# Side-chain swaps in a minibinder against the ribonuclease P protein component

The target is the ribonuclease P protein component from unclassified Ignavibacteria.

Target sequence: MAELGKKRQKRTSREVRGPERVRHTLGRADILRGRNNFQLVFKQGRKFEGTYLRCLFLADERLKFRWGARKAVGFTAPGALKRAVDRNRLKRLAREAYRLNKEIILPSMQSSPRPLALIFVYSNKVAHSPRFPTFSEIEQDMKRILQSVAQARLEGDK

Starting binder: ESPILKRFRRALRKFSRLLAQGDDDFDADDDGNDPRVRIFDEFIDAFFDAIDSGEPILPLFDEQ

Predicted structure:
Amino acid sequence: MAELGKKRQKRTSREVRGPERVRHTLGRADILRGRNNFQLVFKQGRKFEGTYLRCLFLADERLKFRWGARKAVGFTAPGALKRAVDRNRLKRLAREAYRLNKEIILPSMQSSPRPLALIFVYSNKVAHSPRFPTFSEIEQDMKRILQSVAQARLEGDK
Amino acid sequence: ESPILKRFRRALRKFSRLLAQGDDDFDADDDGNDPRVRIFDEFIDAFFDAIDSGEPILPLFDEQ
């Protein structure tokens, strides 16, 4: 008579992975939403510029995010680009650059209680260039912009 | 009114209408063929054209 022991089941992803020291994911809670939030950013946001990317930045207690989030981001593509595949690719490149480098602003978020909104925008010249910027060029802009954001938050956001 | 401000006013009206429809789940990262995403991306273009040109855009937000 053979008696089979209980099989060890594969753990669910929830059990295997705890919080990470640095997470490179962007979830639903990170997406900038809401009419009032957008109006605040466009009316009162500061601009930071790289070679290919621009950013609107606002840290303001009137920003309201869902699920306890303390920051939200938005990504755009040049409206003048006619093909959706090109607009989607540029958005993905900026999102990826942010996702991999967002830890740059983490210390400034712990020192400032105000919610943070960021909107990343391509320079209009990207739509008229014979080639798109490379990921490395976009990532360089992203790092520079995020360093400027972190500095502005440490200085009191004014 | 300049052509840059006219374009911005038109784009702002479309974007404001989009937001007023109660679309709190609007995600600018969605597919580029989504008409709502097109409205947003075109608004951003018009917004930056206006501020880069030094146009006074703040009063137009109050008109919406």

All structures and binding changes described here are computed predictions, not laboratory measurements.

## 1. F40Y

Carrying F40Y, the binder is predicted to bind the target less readily than the starting design, which remains the incumbent. In binder helix 2, Tyr40 rests against target Phe38 and Thr76 just as phenylalanine does, but binder Asp45 loses its hydrogen bonds to the backbone of target Gly79 and Ala80. The added hydroxyl may suit this largely nonpolar site poorly and shift the helix.

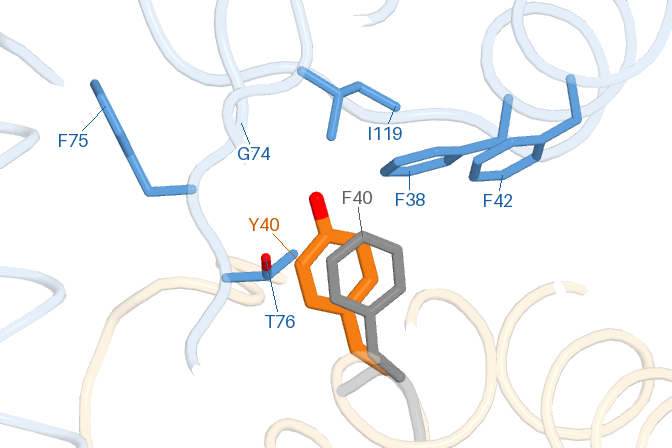
F40Y near target Phe38, Phe42 and Thr76, with the old side chain in gray, the new one in orange and target residues in blue. Dashes in these pictures mark polar contacts in a single prediction; the text follows the consensus of the predictions, so the two can differ.

## 2. F15W/D25E/F26M/F61Y

In the model, F15W/D25E/F26M/F61Y renders the binder less sticky toward the target. Binder Trp15 (helix 1) and Tyr61 (helix 3) retain their predecessors' partners, including target Phe42. In the binder loop, Met26 keeps target Phe38 and adds Gly74, while Glu25 pairs with target Arg33 but no longer Arg66. With so little altered, the contacts identify no single cause.

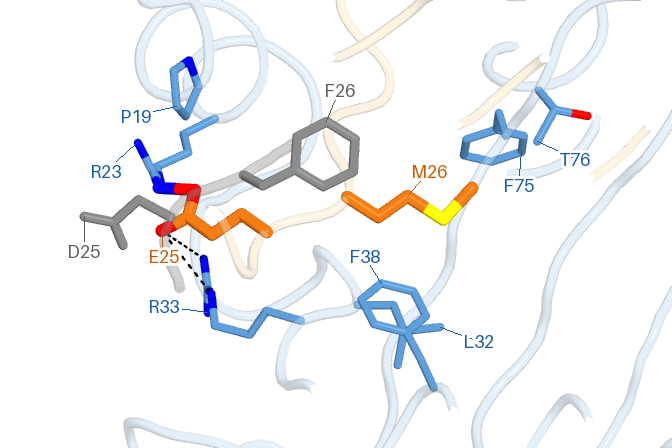
F26M and D25E near target Arg33 and Phe38, with the old binder laid onto the new pose.

## 3. F47I

It would seem that F47I leaves predicted affinity far lower. Binder Phe47, in helix 2, spans target Phe42 and Leu56, whereas isoleucine reaches only Phe42. Binder Asp45 also loses its hydrogen bond to the target Ala80 backbone. Hydrophobicity alone appears insufficient here, and the length and flat face of the ring probably matter.

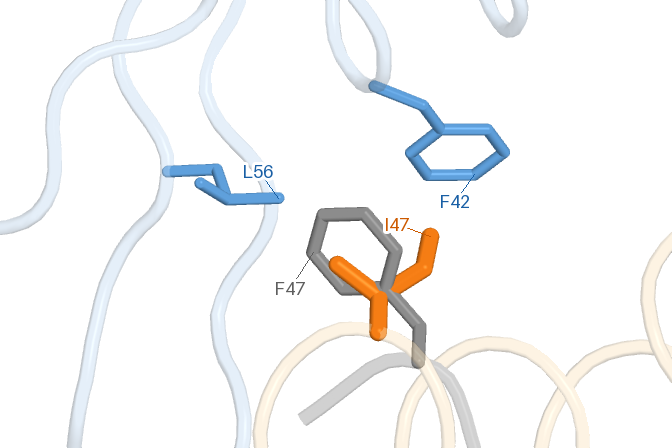
F47I beside target Phe42 and Leu56.

## 4. F26T/D27Y/D31Q/I44Q

The short version for F26T/D27Y/D31Q/I44Q: worse binding is expected. In the binder loop, Thr26 gives up target Phe38, Tyr27 moves onto it from target Ile31, and Gln31 drops the hydrogen bond to target Asn88. In helix 2, Gln44 trades contact with target Phe42 for a hydrogen bond to the Ala77 backbone. The new contacts apparently fail to repay the losses.

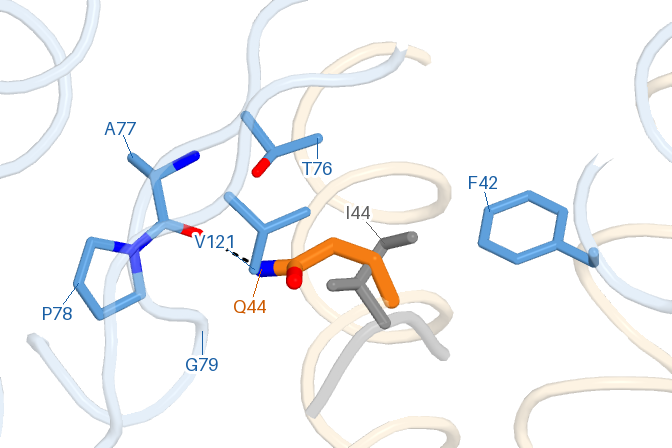
I44Q among target Phe42, Thr76, Ala77 and Val121.

## 5. D41W

The modeled complex suggests that D41W loosens binding relative to the incumbent. Binder Asp41, in helix 2, forms a salt bridge with target Lys91; tryptophan instead lies against target Thr76 and Arg87. Binder Gly32 loses its backbone hydrogen bonds to target Arg87 and Asn88, although new salt bridges appear elsewhere. A bulky neutral ring seems a poor substitute for a carboxylate in this basic patch.

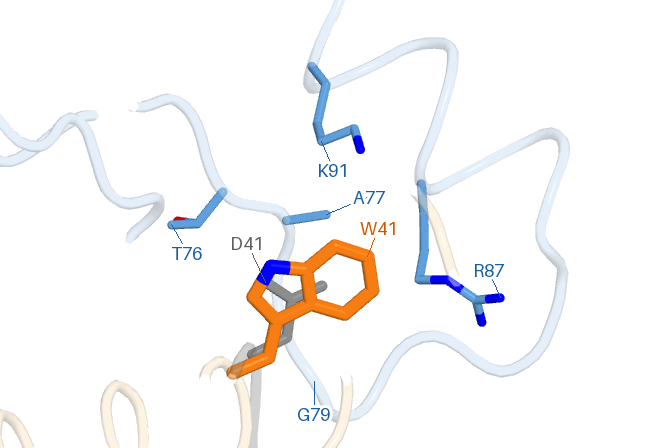
D41W near target Thr76, Arg87 and Lys91.

## 6. D23G

With D23G, the binder is predicted to bind the target more readily, and this variant becomes the incumbent. Asp23, in the binder loop, has no lasting target contact, while Gly23 makes a main-chain hydrogen bond with target Gly34. Glycine's conformational freedom may let the loop approach more closely. The gain comes even though the salt bridge from binder Asp41 to target Lys91 is absent in this model.

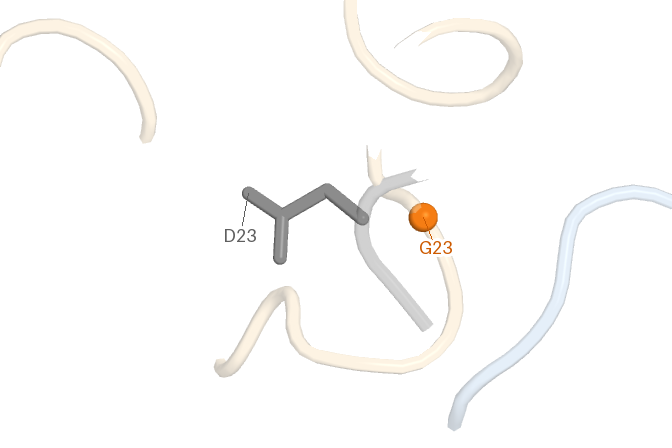
D23G, with no target residue close enough to be drawn.

## 7. A28P/D34P/I44A/F61L

As computed, A28P/D34P/I44A/F61L makes the binder stickier toward the target, and these swaps join D23G in the incumbent. In the binder loop, Ala28 offers a backbone hydrogen bond to target Lys91, whereas Pro28 nestles among target Ile31, Phe75, Lys91 and Arg95. Pro34, like the aspartate before it, has no stable partner, but neighboring binder Asn33 gains hydrogen bonds to target Arg87 and Asn88.

The smaller Ala44 and Leu61 both release target Phe42, with Ala44 keeping Thr76 and Val121 and Leu61 keeping Lys43. The prolines may stiffen the loop in a favorable shape, but no swap can be credited individually.

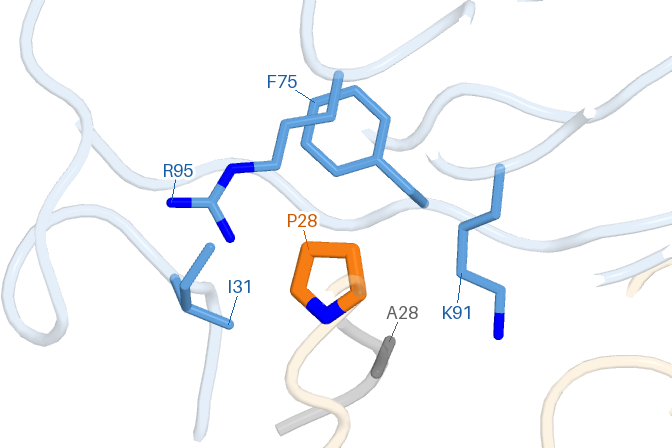
A28P among target Ile31, Phe75, Lys91 and Arg95, with the old binder laid onto the new pose.

## 8. D31G/N33P/D49E/S53A

D31G/N33P/D49E/S53A appears to leave modeled affinity lower, so the incumbent stands. Binder Gly31 and Pro33 abandon the loop's hold on target Ala84, Arg87 and Asn88; proline has no side-chain amide to stand in for asparagine's. In helix 2, Glu49 loses the hydrogen bond to target Asn124, and position 53 stays out of contact. These losses plausibly outweigh new loop contacts with target Arg33, Gly34 and Arg66.

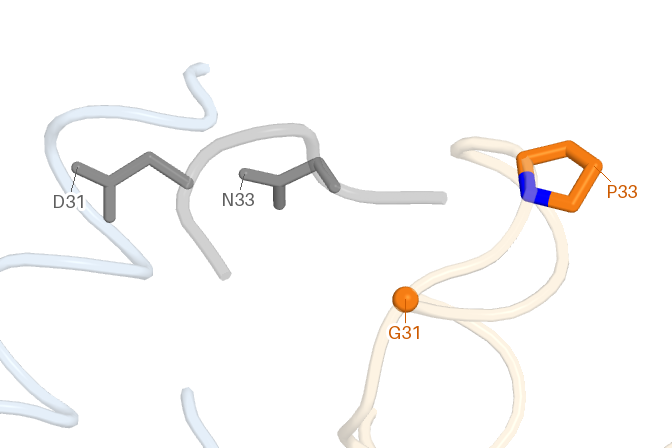
N33P and D31G, with the old binder laid onto the new pose and no target residue close enough to be drawn.

## 9. D24L

In brief, the prediction for D24L is much worse binding. Binder loop residue Asp24 lies against target Arg33 and hydrogen bonds to the Gly34 backbone. Leucine cannot accept that bond and turns to target Phe38, which binder Phe26 no longer contacts. The short carboxylate may be what holds this stretch of loop in register.

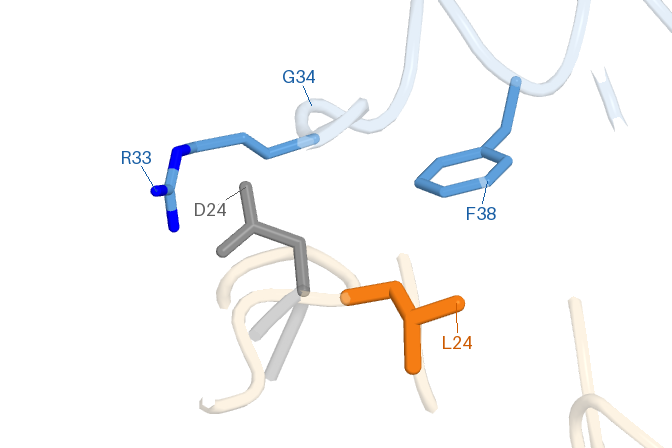
D24L near target Arg33, Gly34 and Phe38.

## 10. D27S

The modeled complex suggests that D27S does not appreciably change binding, and the swap is not carried forward. In the incumbent, loop residue Asp27 has no persistent target partner, and Ser27 only grazes target Arg33. This particular charge seems to contribute little, despite the basic surface nearby.

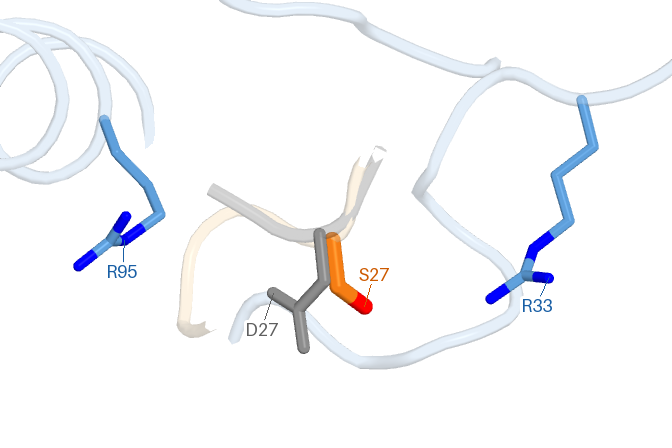
D27S near target Arg33 and Arg95.

## 11. F15G/P28A/D31Y/F40L

Bearing F15G/P28A/D31Y/F40L, the binder is expected to bind far less readily. Binder Gly15 vacates target Phe38 and Phe42, and binder Leu19 also comes away from Phe38. Ala28 keeps only target Ile31 from the proline's site. Tyr31 adds contact with target Lys91 and Arg95, and Leu40 retains the old partners. Lost nonpolar packing is a likely cause, though the swaps cannot be separated.

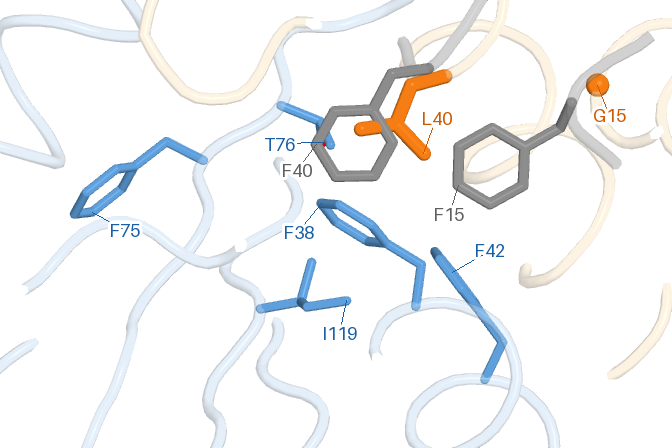
F40L and F15G around target Phe38, Phe42 and Thr76.

## 12. F15L/F43L/L61I/Q64E

In the prediction, F15L/F43L/L61I/Q64E renders the binder much less sticky. Binder Leu15 fails to hold target Phe38 or Phe42, while Leu43 (helix 2) and Ile61 stay on target Phe42 and Lys43, respectively. Terminal Glu64 loses a faint contact with target Arg35 and Gln39. The binder loop also sheds bonds to target Asn88 and Arg95. Again, removing the ring at position 15 accompanies a large predicted drop.

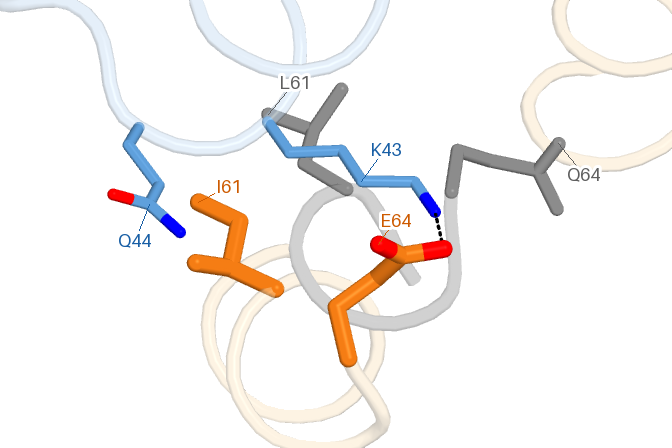
L61I and Q64E near target Lys43 and Gln44, with the old binder laid onto the new pose.

## 13. F15Y

It would seem that F15Y leaves computed affinity far lower. Binder Tyr15 keeps target Phe38 but loses Phe42, and binder Phe26 slips off Phe38. New salt bridges to target Arg66 and Lys43 do not compensate. This single swap suggests that aromaticity is not enough: the site appears to prefer the size and wholly nonpolar ring of phenylalanine.

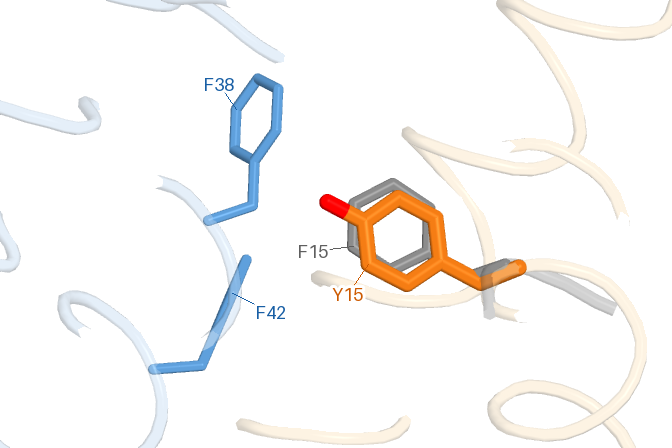
F15Y beside target Phe38 and Phe42.

## 14. F43H

The short version for F43H: the model predicts worse binding. Binder His43 sits against target Phe42, as Phe43 does, and binder Asp62 gains a salt bridge with target Lys43. The contacts do not explain the decline, although a smaller, more polar ring may cover the target phenylalanine less well.

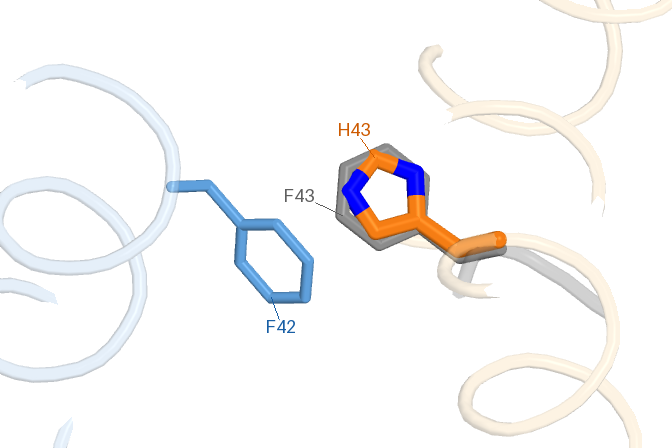
F43H beside target Phe42.

## 15. D24E/R38K/A44S/L61N

The modeled complex suggests that D24E/R38K/A44S/L61N greatly loosens binding versus the incumbent. Binder Glu24 leaves target Arg33 and Gly34 for a backbone hydrogen bond with Arg66. In helix 2, Lys38 loses arginine's contact with the like-charged target Arg87, and Ser44 keeps alanine's partners. Asn61 merely brushes target Lys43. As with D24L, the Gly34 bond disappears, suggesting that charge alone cannot replace aspartate's geometry, though the other swaps may contribute.

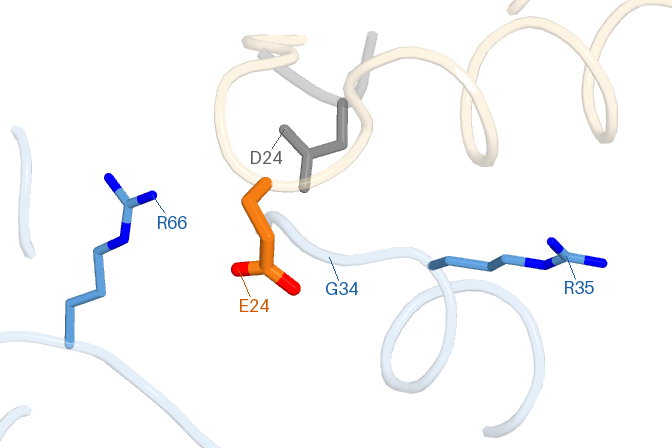
D24E near target Gly34, Arg35 and Arg66.

## 16. F40L/D41E/A44L/D52R

With F40L/D41E/A44L/D52R, the binder is predicted to bind much less readily. All these swaps lie in helix 2. Leu40 loses target Phe42 and Thr76 and hardly reaches Phe38, while the larger Leu44 picks up Phe42. Glu41 moves its salt bridge from target Lys91 to Arg87, and Arg52 pairs with target Glu49 in place of Arg54. The binder also loses bonds to target Arg95 and Asn124. Poorer packing at position 40 is one plausible cause among several.

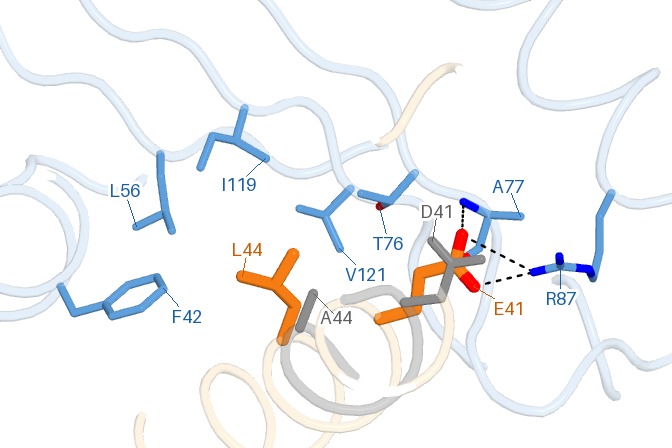
D41E and A44L near target Phe42, Thr76, Ala77, Arg87 and Val121.

## 17. P28Y/D29W/F48Y/L58Y

As modeled, P28Y/D29W/F48Y/L58Y makes the binder less sticky, and the incumbent is retained. Binder Tyr28 touches target Ile31 and Gly74 but leaves Phe75, Lys91 and Arg95, and Trp29 forfeits the salt bridge to Arg95. In helix 2, Tyr48 loses target Lys47 and Leu56. Tyr58, in helix 3, leans on target Lys43 and hydrogen bonds to Lys47, apparently too little to offset the losses.

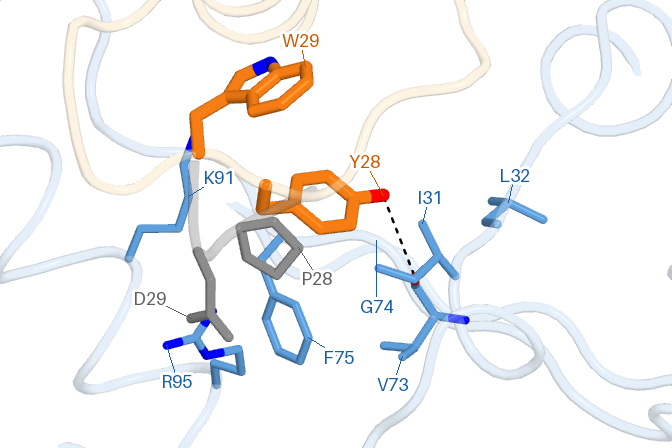
P28Y and D29W near target Ile31, Phe75, Lys91 and Arg95, with the old binder side chains shown for comparison.

## The best design and what the predictions favor

The best design is variant 7, which carries D23G/A28P/D34P/I44A/F61L. It is predicted to bind far better than the starting design, and its interface is modeled with confidence.

Final binder: ESPILKRFRRALRKFSRLLAQGGDDFDPDDDGNPPRVRIFDEFADAFFDAIDSGEPILPLLDEQ

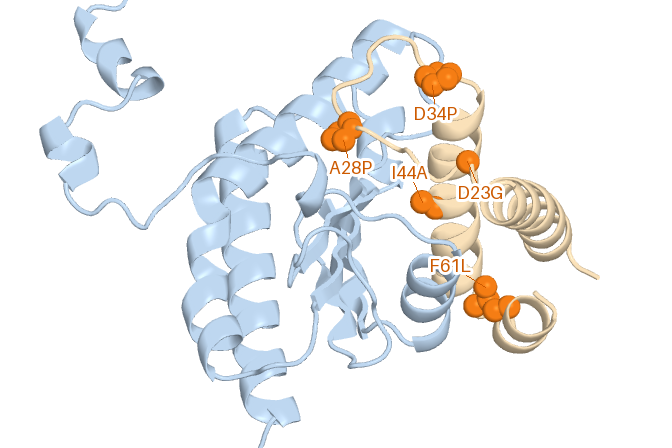
The whole final complex, with the target in pale blue, the binder in pale orange and side chains that differ from the start as orange spheres.

The predictions favor phenylalanines at binder positions 15, 40, 43 and 47, covering the hydrophobic patch formed by target Phe38, Phe42 and Leu56. Single swaps support each, most strongly at 15 and 47. Binder Leu19, Phe26 and Phe48 extend this cover, and alanine suffices at 44 in the final combination.

Along the target's basic surface, they favor a closely fitted loop, with glycine at binder position 23 and aspartate at 24 near target Arg33 and Gly34. Binder Asp41 faces target Lys91 and fares better than tryptophan. Support for binder Pro28 against target Phe75, Asp29 against Arg95, Asn33 against Arg87 and Asn88, and Asp49 and Asp52 against Asn124 and Arg54 comes only from contacts and combined swaps. Position 27 tolerates serine.

The predictions argue against adding hydroxyls to the central phenylalanines, replacing them with aliphatic or polar residues, or exchanging well-placed aspartates for bulky hydrophobic side chains.